Scientist: The target is an OmpA-like domain-containing protein from Gammaproteobacteria, with this sequence: MLKHIFKTACLLLALTTLSASMSLGQLNYKQARMLKQEGFSLTSEGWSLGLPEKLLFGFDQAEIQAHNQQALQQLSSKLLKYKLDKVKIIGHSDNVGDLTYNLKLSGERAENVAQIFMQQGFRPNHLQVIPRGAEQPLVPNTSPENRAMNQRVNVVIVP

The starting design is a 64-residue minibinder: MPSRIERALMKGKLLQLRDEIAEIRRRGPGSPAARRSLARYERAYREILREYREALREAREAAQ

How does it sit?

Colleague: All structures here are computed, as is every verdict on whether binding rises, falls or holds; nothing is measured. On the binder's first helix, Ile5 and Leu9 meet a hydrophobic patch including target Leu49, Leu51, Leu55, Leu56 and Leu75. Binder Lys13 hydrogen-bonds to the backbone of target Phe57, and binder Arg4 forms a salt bridge with target Glu38. On the second helix, Ile48 rests on target Leu55, while Glu47 and Glu51 pair with target Lys54.

Scientist: Taking that as the current lead, does the binder mutation L15M weaken or strengthen its grip?

Colleague: Neither, the predicted grip is essentially unchanged. Methionine lies against target His67 just as leucine does, so either hydrophobic side chain seems adequate. Leu15 stays.

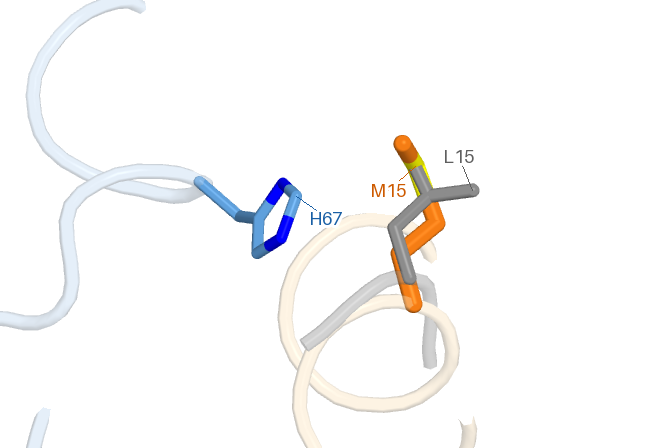
L15M beside target His67, with the old side chain gray, the new one orange and target residues blue. Only one of the repeated predictions is pictured each time, with dashes for its possible hydrogen bonds; some don't hold up in repeat predictions, and the text doesn't count them.

Scientist: Is the mutant with I5V and K13R going to bind worse?

Colleague: No, about equally in the prediction. The shorter Val5 only grazes the hydrophobic patch that isoleucine covers. Arg13 keeps the contact with target Leu55 but bonds to the backbone of target Lys54 in place of Phe57, and binder Tyr41 picks up target Phe59. The effects could be cancelling; the current lead stands.

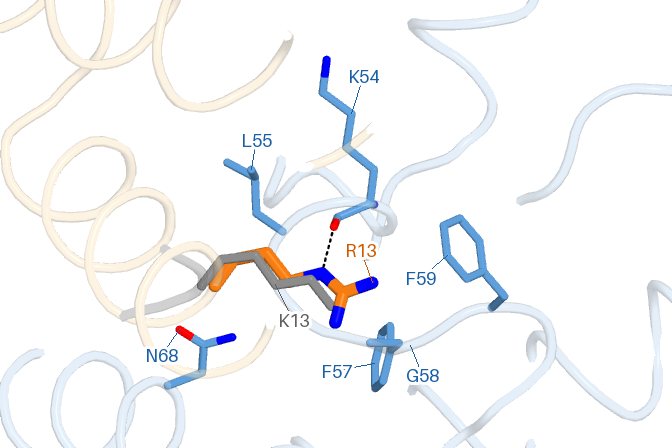
K13R with target Lys54, Leu55, Phe57 and Phe59.

Scientist: True or false: K13R alone binds less tightly than the current lead.

Colleague: False; it is predicted to bind more tightly, and becomes the current lead. Arg13 again bonds to the target's Lys54 backbone, and binder Tyr41 meets target Phe59. Arginine's broad, charged tip is well suited to backbone carbonyls. The comparison also suggests that I5V was offsetting this benefit.

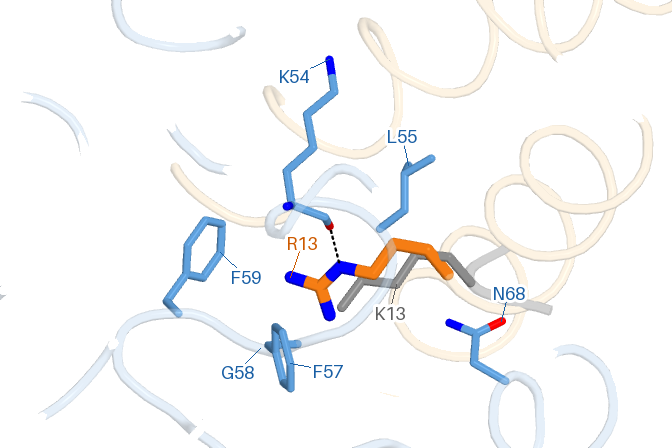
K13R near target Lys54, Leu55 and Phe57.

Scientist: Does R13M loosen or tighten the hold?

Colleague: It loosens the modelled hold. Methionine touches target Leu55, Leu56 and Phe57, but gives up the charge and the hydrogen bond to target Lys54. Extra hydrophobic contact apparently cannot replace them.

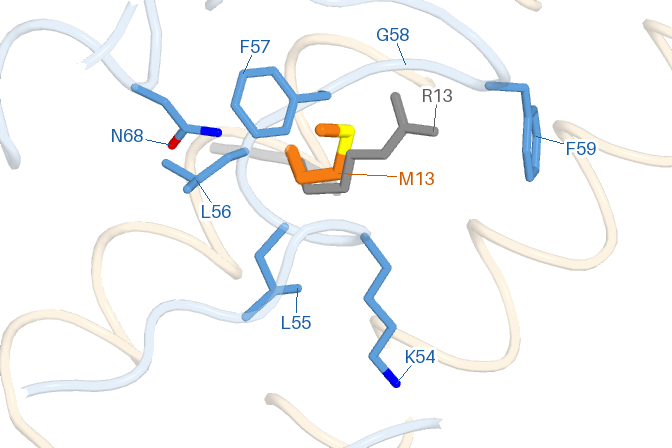
R13M among target Lys54, Leu55, Leu56 and Phe57.

Scientist: Will E6D with R13Q bind worse?

Colleague: Yes, far worse by prediction. Asp6, one carbon shorter than glutamate, no longer sits firmly on target Pro52. Gln13 retains the backbone bond to target Lys54 and adds a bond to target Gln65, but is uncharged. Lost reach and lost charge could both contribute.

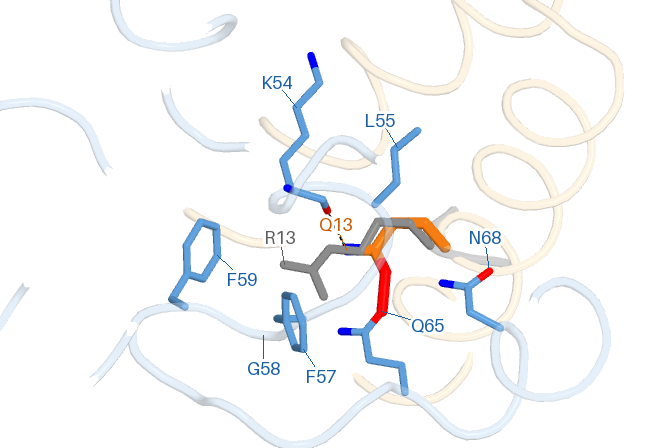
R13Q with target Lys54, Leu55 and Gln65.

Scientist: True or false: E6L with Q16L binds less tightly than the current lead.

Colleague: True, it is expected to bind less tightly. Leu6 still meets target Pro52, and Leu16 still meets target Gln65. Binder Ser3 gains a hydrogen bond to target Glu38, while binder Ile5 loses target Leu51. These small shifts don't show which mutation is responsible.

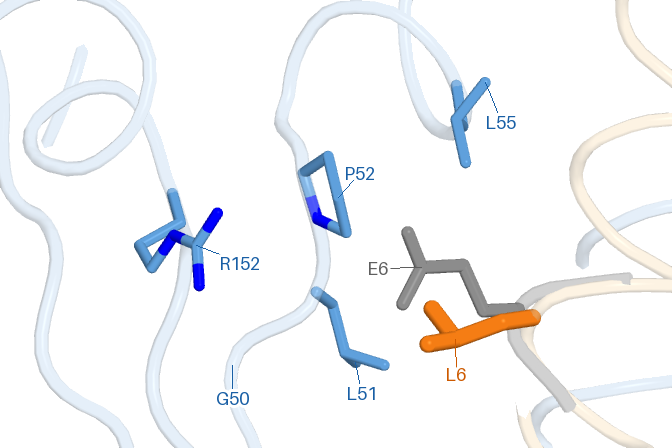
E6L near target Pro52 and Leu55.

Scientist: Do S3K, R4E and L9M together weaken or strengthen the grip?

Colleague: They weaken the predicted grip greatly, and no reliable bound arrangement emerges. In the current lead, Ser3 only brushes the target, Arg4 pairs with target Glu38, and Leu9 nestles among target Leu51, Leu55, Leu56 and Asn68. Charge repulsion or disturbed packing might be responsible, but I can't separate them.

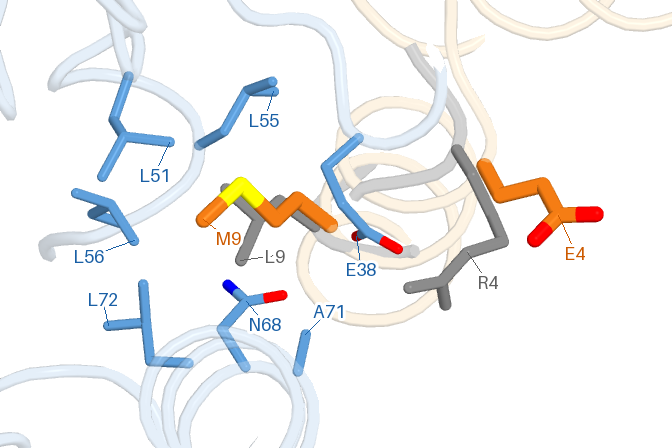
L9M and R4E with target Glu38, Leu51, Leu55, Leu56 and Asn68.

Scientist: Is I48M going to bind worse?

Colleague: Yes, the computed binding is worse. Met48 still touches target Leu55, but binder Arg13 loses that residue and meets target Gln65. New contacts from binder Gln16 and Asp19 to target His67 don't compensate. Perhaps the branched, less flexible isoleucine supports the packing around Leu55 better.

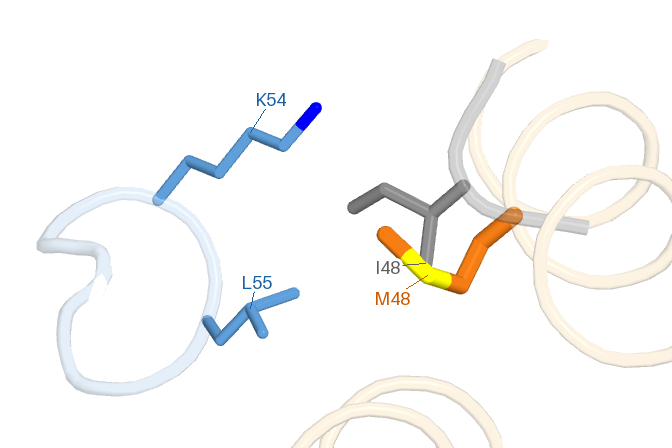
I48M beside target Lys54 and Leu55.

Scientist: True or false: R13Q by itself binds less tightly than the current lead.

Colleague: True, it is predicted to bind less tightly. Yet glutamine keeps target Leu55 and bonds to target Asn68 and the backbones of Lys54 and Phe57, so hydrogen bonds don't explain the loss. Together with the methionine result, this suggests that arginine's charge or shape matters. The drop is smaller than with E6D included, implying a further cost from Asp6 in that pair.

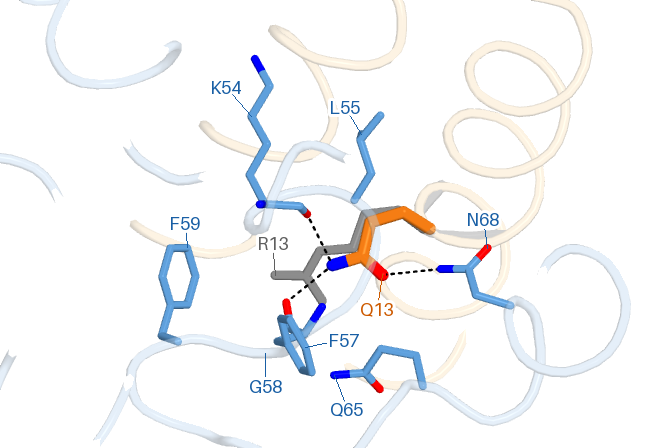
R13Q with target Lys54, Leu55, Phe57 and Asn68.

Scientist: What do A8H, L15Y and I48S together do to the grip?

Colleague: They weaken it greatly in the model. His8 gains firmer contact with target Ala71, and Tyr15 keeps target His67, but the small, polar Ser48 lets go of target Leu55. Binder Arg13 also loses Leu55, and binder Arg40 and Tyr41 lose target Phe59. Loss of the isoleucine's support is a plausible cause, though it isn't isolated here.

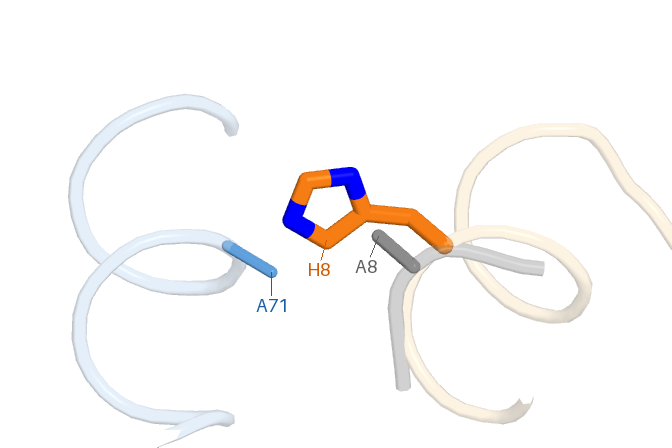
A8H beside target Ala71.

Scientist: Will the mutant carrying R13E and R40I bind worse?

Colleague: Yes, far worse as predicted, with no dependable placement on the target. Glutamate would put negative charge where Arg13 donates a hydrogen bond to the target backbone, and isoleucine lacks the reach of Arg40, which lies against target Phe59. Either could hurt.

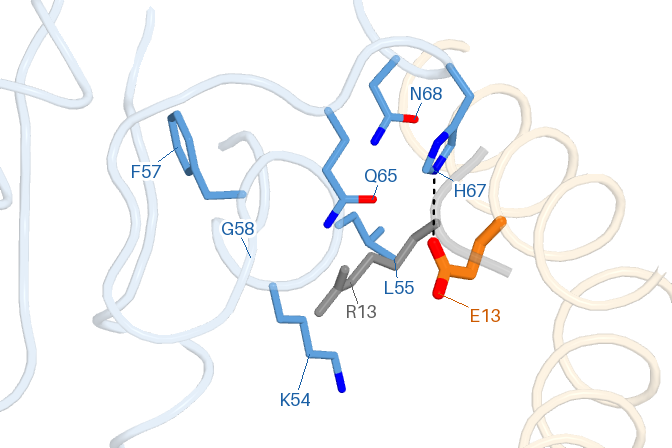
R13E near target Lys54, Leu55 and Phe57.

Scientist: True or false: A44I binds less tightly than the current lead.

Colleague: True, and the predicted loss is large. Ala44 just grazes target Phe59. The larger isoleucine makes no lasting target contact, and binder Tyr41 loses Phe59 too. Bulk that branches close to the helix backbone may fit poorly here.

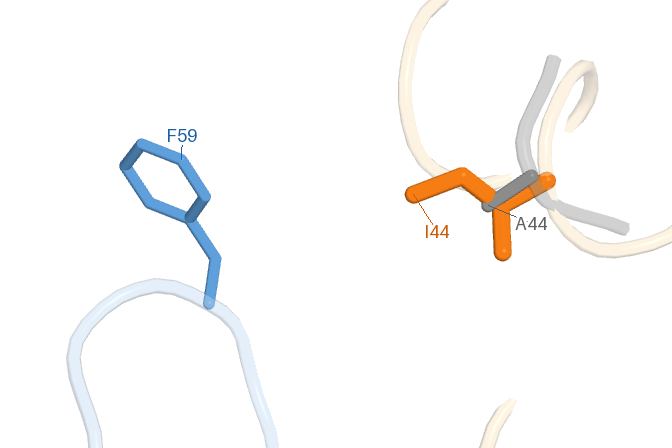
A44I beside target Phe59.

Scientist: Does Q16L alone weaken or strengthen the hold?

Colleague: It weakens the predicted hold, so it could account for the earlier loss alongside E6L. Both side chains touch target Gln65, leaving no obvious explanation in the contacts. My inference is that this polar neighborhood prefers a polar partner.

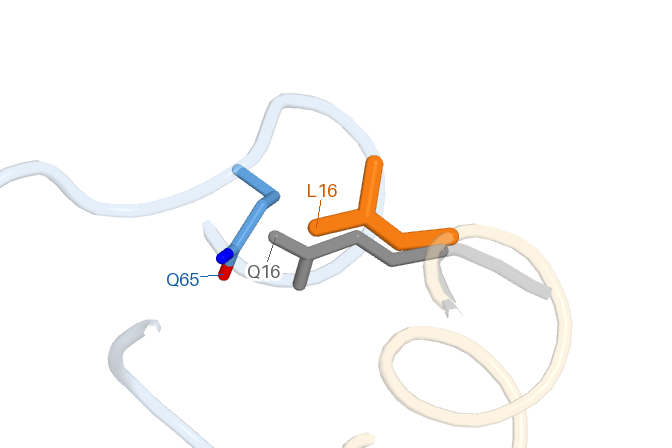
Q16L beside target Gln65.

Scientist: Is E6M with A44R going to bind worse?

Colleague: No, better by prediction, and both mutations enter the current lead. Met6 spans target Pro52 and Leu55, while Arg44 reaches target Lys54 and Phe59. Unlike isoleucine, arginine is slender near the backbone, which may let it fit. Binder Ser3 and Arg13 gain bonds to the backbones of target Glu38 and Phe57, respectively, although binder Arg4 loses its salt bridge and Ile5 loses target Leu51. Neither mutation can take sole credit.

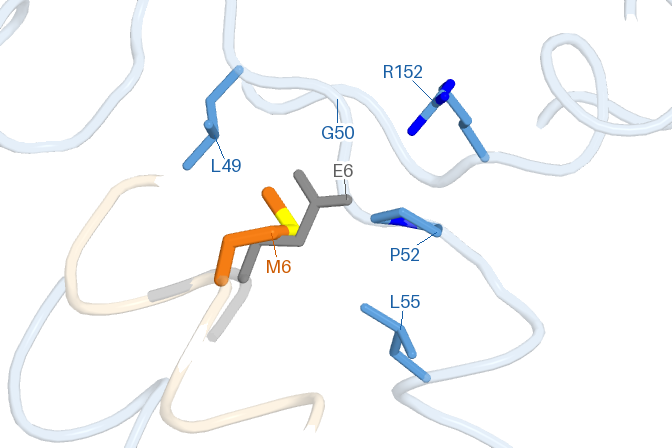
E6M with target Pro52 and Leu55.

Scientist: True or false: I5M with G12N binds less tightly than the current lead.

Colleague: False; the computed binding is roughly equal. Met5 keeps target Leu75 and trades Ala71 for Leu49. Asn12 fills space that glycine leaves open, touching target His67 and bonding to Asn68, but binder Leu15 loses His67. It looks like an even exchange, and neither mutation is kept.

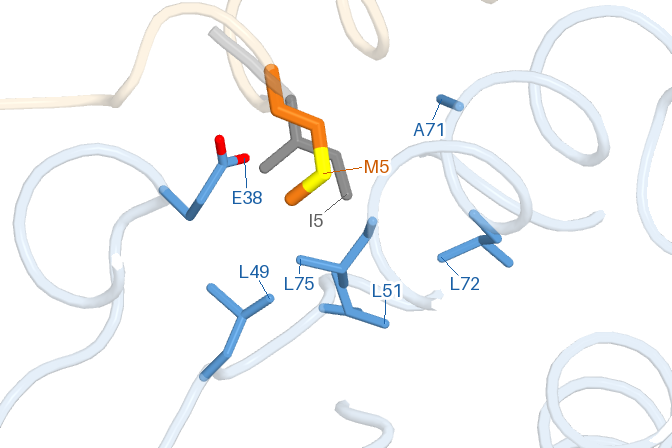
I5M with target Leu49, Ala71 and Leu75.

Scientist: Do I5L, Q16D and Y41H together weaken or strengthen the grip?

Colleague: They strengthen the predicted grip, and all three join the current lead. Leu5 preserves contact with target Ala71 and Leu75, and His41 with target Phe59. Asp16 keeps target Gln65 and adds hydrogen bonds to the His67 side chain and the backbones of Ala66 and His67. A carboxylate suits the exposed amides at the start of a helix, making this a likely contributor, though it isn't tested alone. Binder Leu9 also gains a backbone bond to target Asn68, and binder Arg13 bonds to target Gln65.

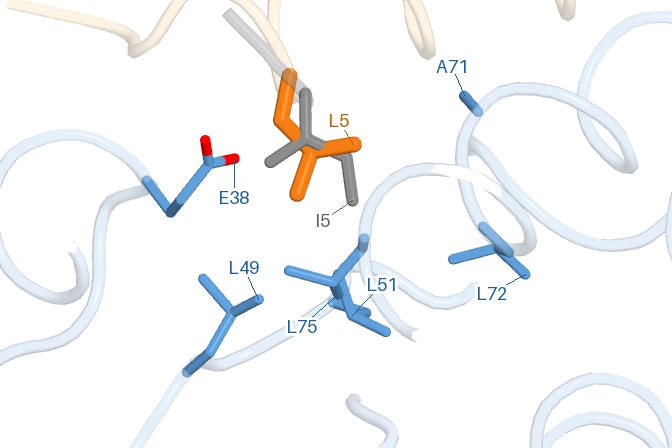
I5L with target Ala71 and Leu75.

Scientist: Will L5K bind worse?

Colleague: Yes, worse in the prediction. Lysine forms a salt bridge with target Glu38 but abandons target Ala71 and Leu75, and binder Ser3 loses its bond to the Glu38 backbone. The charge pair seems a poor trade for hydrophobic packing, so Leu5 stays.

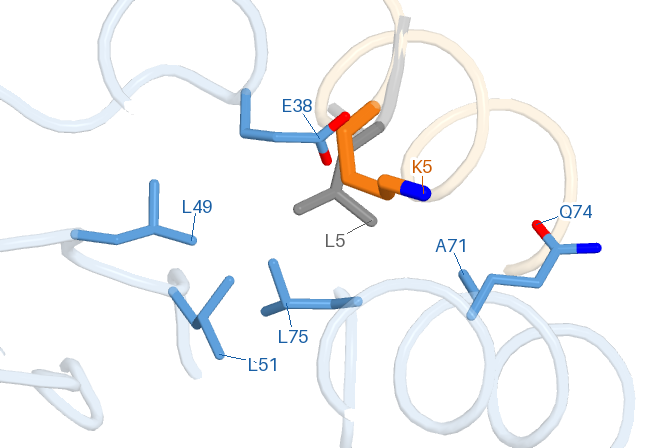
L5K with target Glu38, Ala71 and Leu75.

Scientist: Which design comes out best overall?

Colleague: The one carrying I5L, E6M, K13R, Q16D, Y41H and A44R: MPSRLMRALMKGRLLDLRDEIAEIRRRGPGSPAARRSLARHERRYREILREYREALREAREAAQ

It is predicted to bind far better than the starting design, and its interface is modelled with confidence.

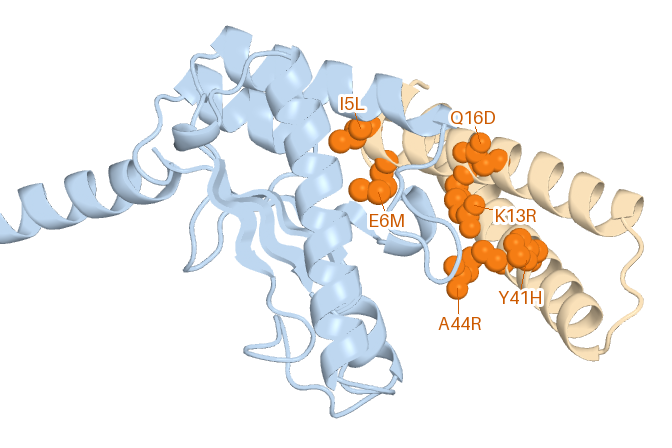
The whole final complex, with the target pale blue, the binder pale orange and side chains that differ from the start as orange spheres.

Scientist: So what does this target want from a binder?

Colleague: The predictions favor hydrophobic coverage of target Leu55 by binder Met6, Leu9, Met10 and Ile48, with a leucine-sized hydrophobic residue at binder position 5 against target Ala71 and Leu75. They favor arginine at binder position 13, facing the target backbone at Lys54 and Phe57, and a polar residue at 16, aspartate in the best design, by target Gln65 to His67. Binder position 15 accepts leucine or methionine. On the second helix, Arg40, His41 and Arg44 gather around target Phe59, while Glu47 and Glu51 balance target Lys54, though those glutamates were never varied.

In the binder, the predictions argue against lysine at 5, methionine or glutamine at 13, leucine at 16, isoleucine at 44 and methionine at 48. Shortening residue 6, putting acids at 4 or 13 and placing serine at 48 also look risky, though that evidence comes only from combined mutations.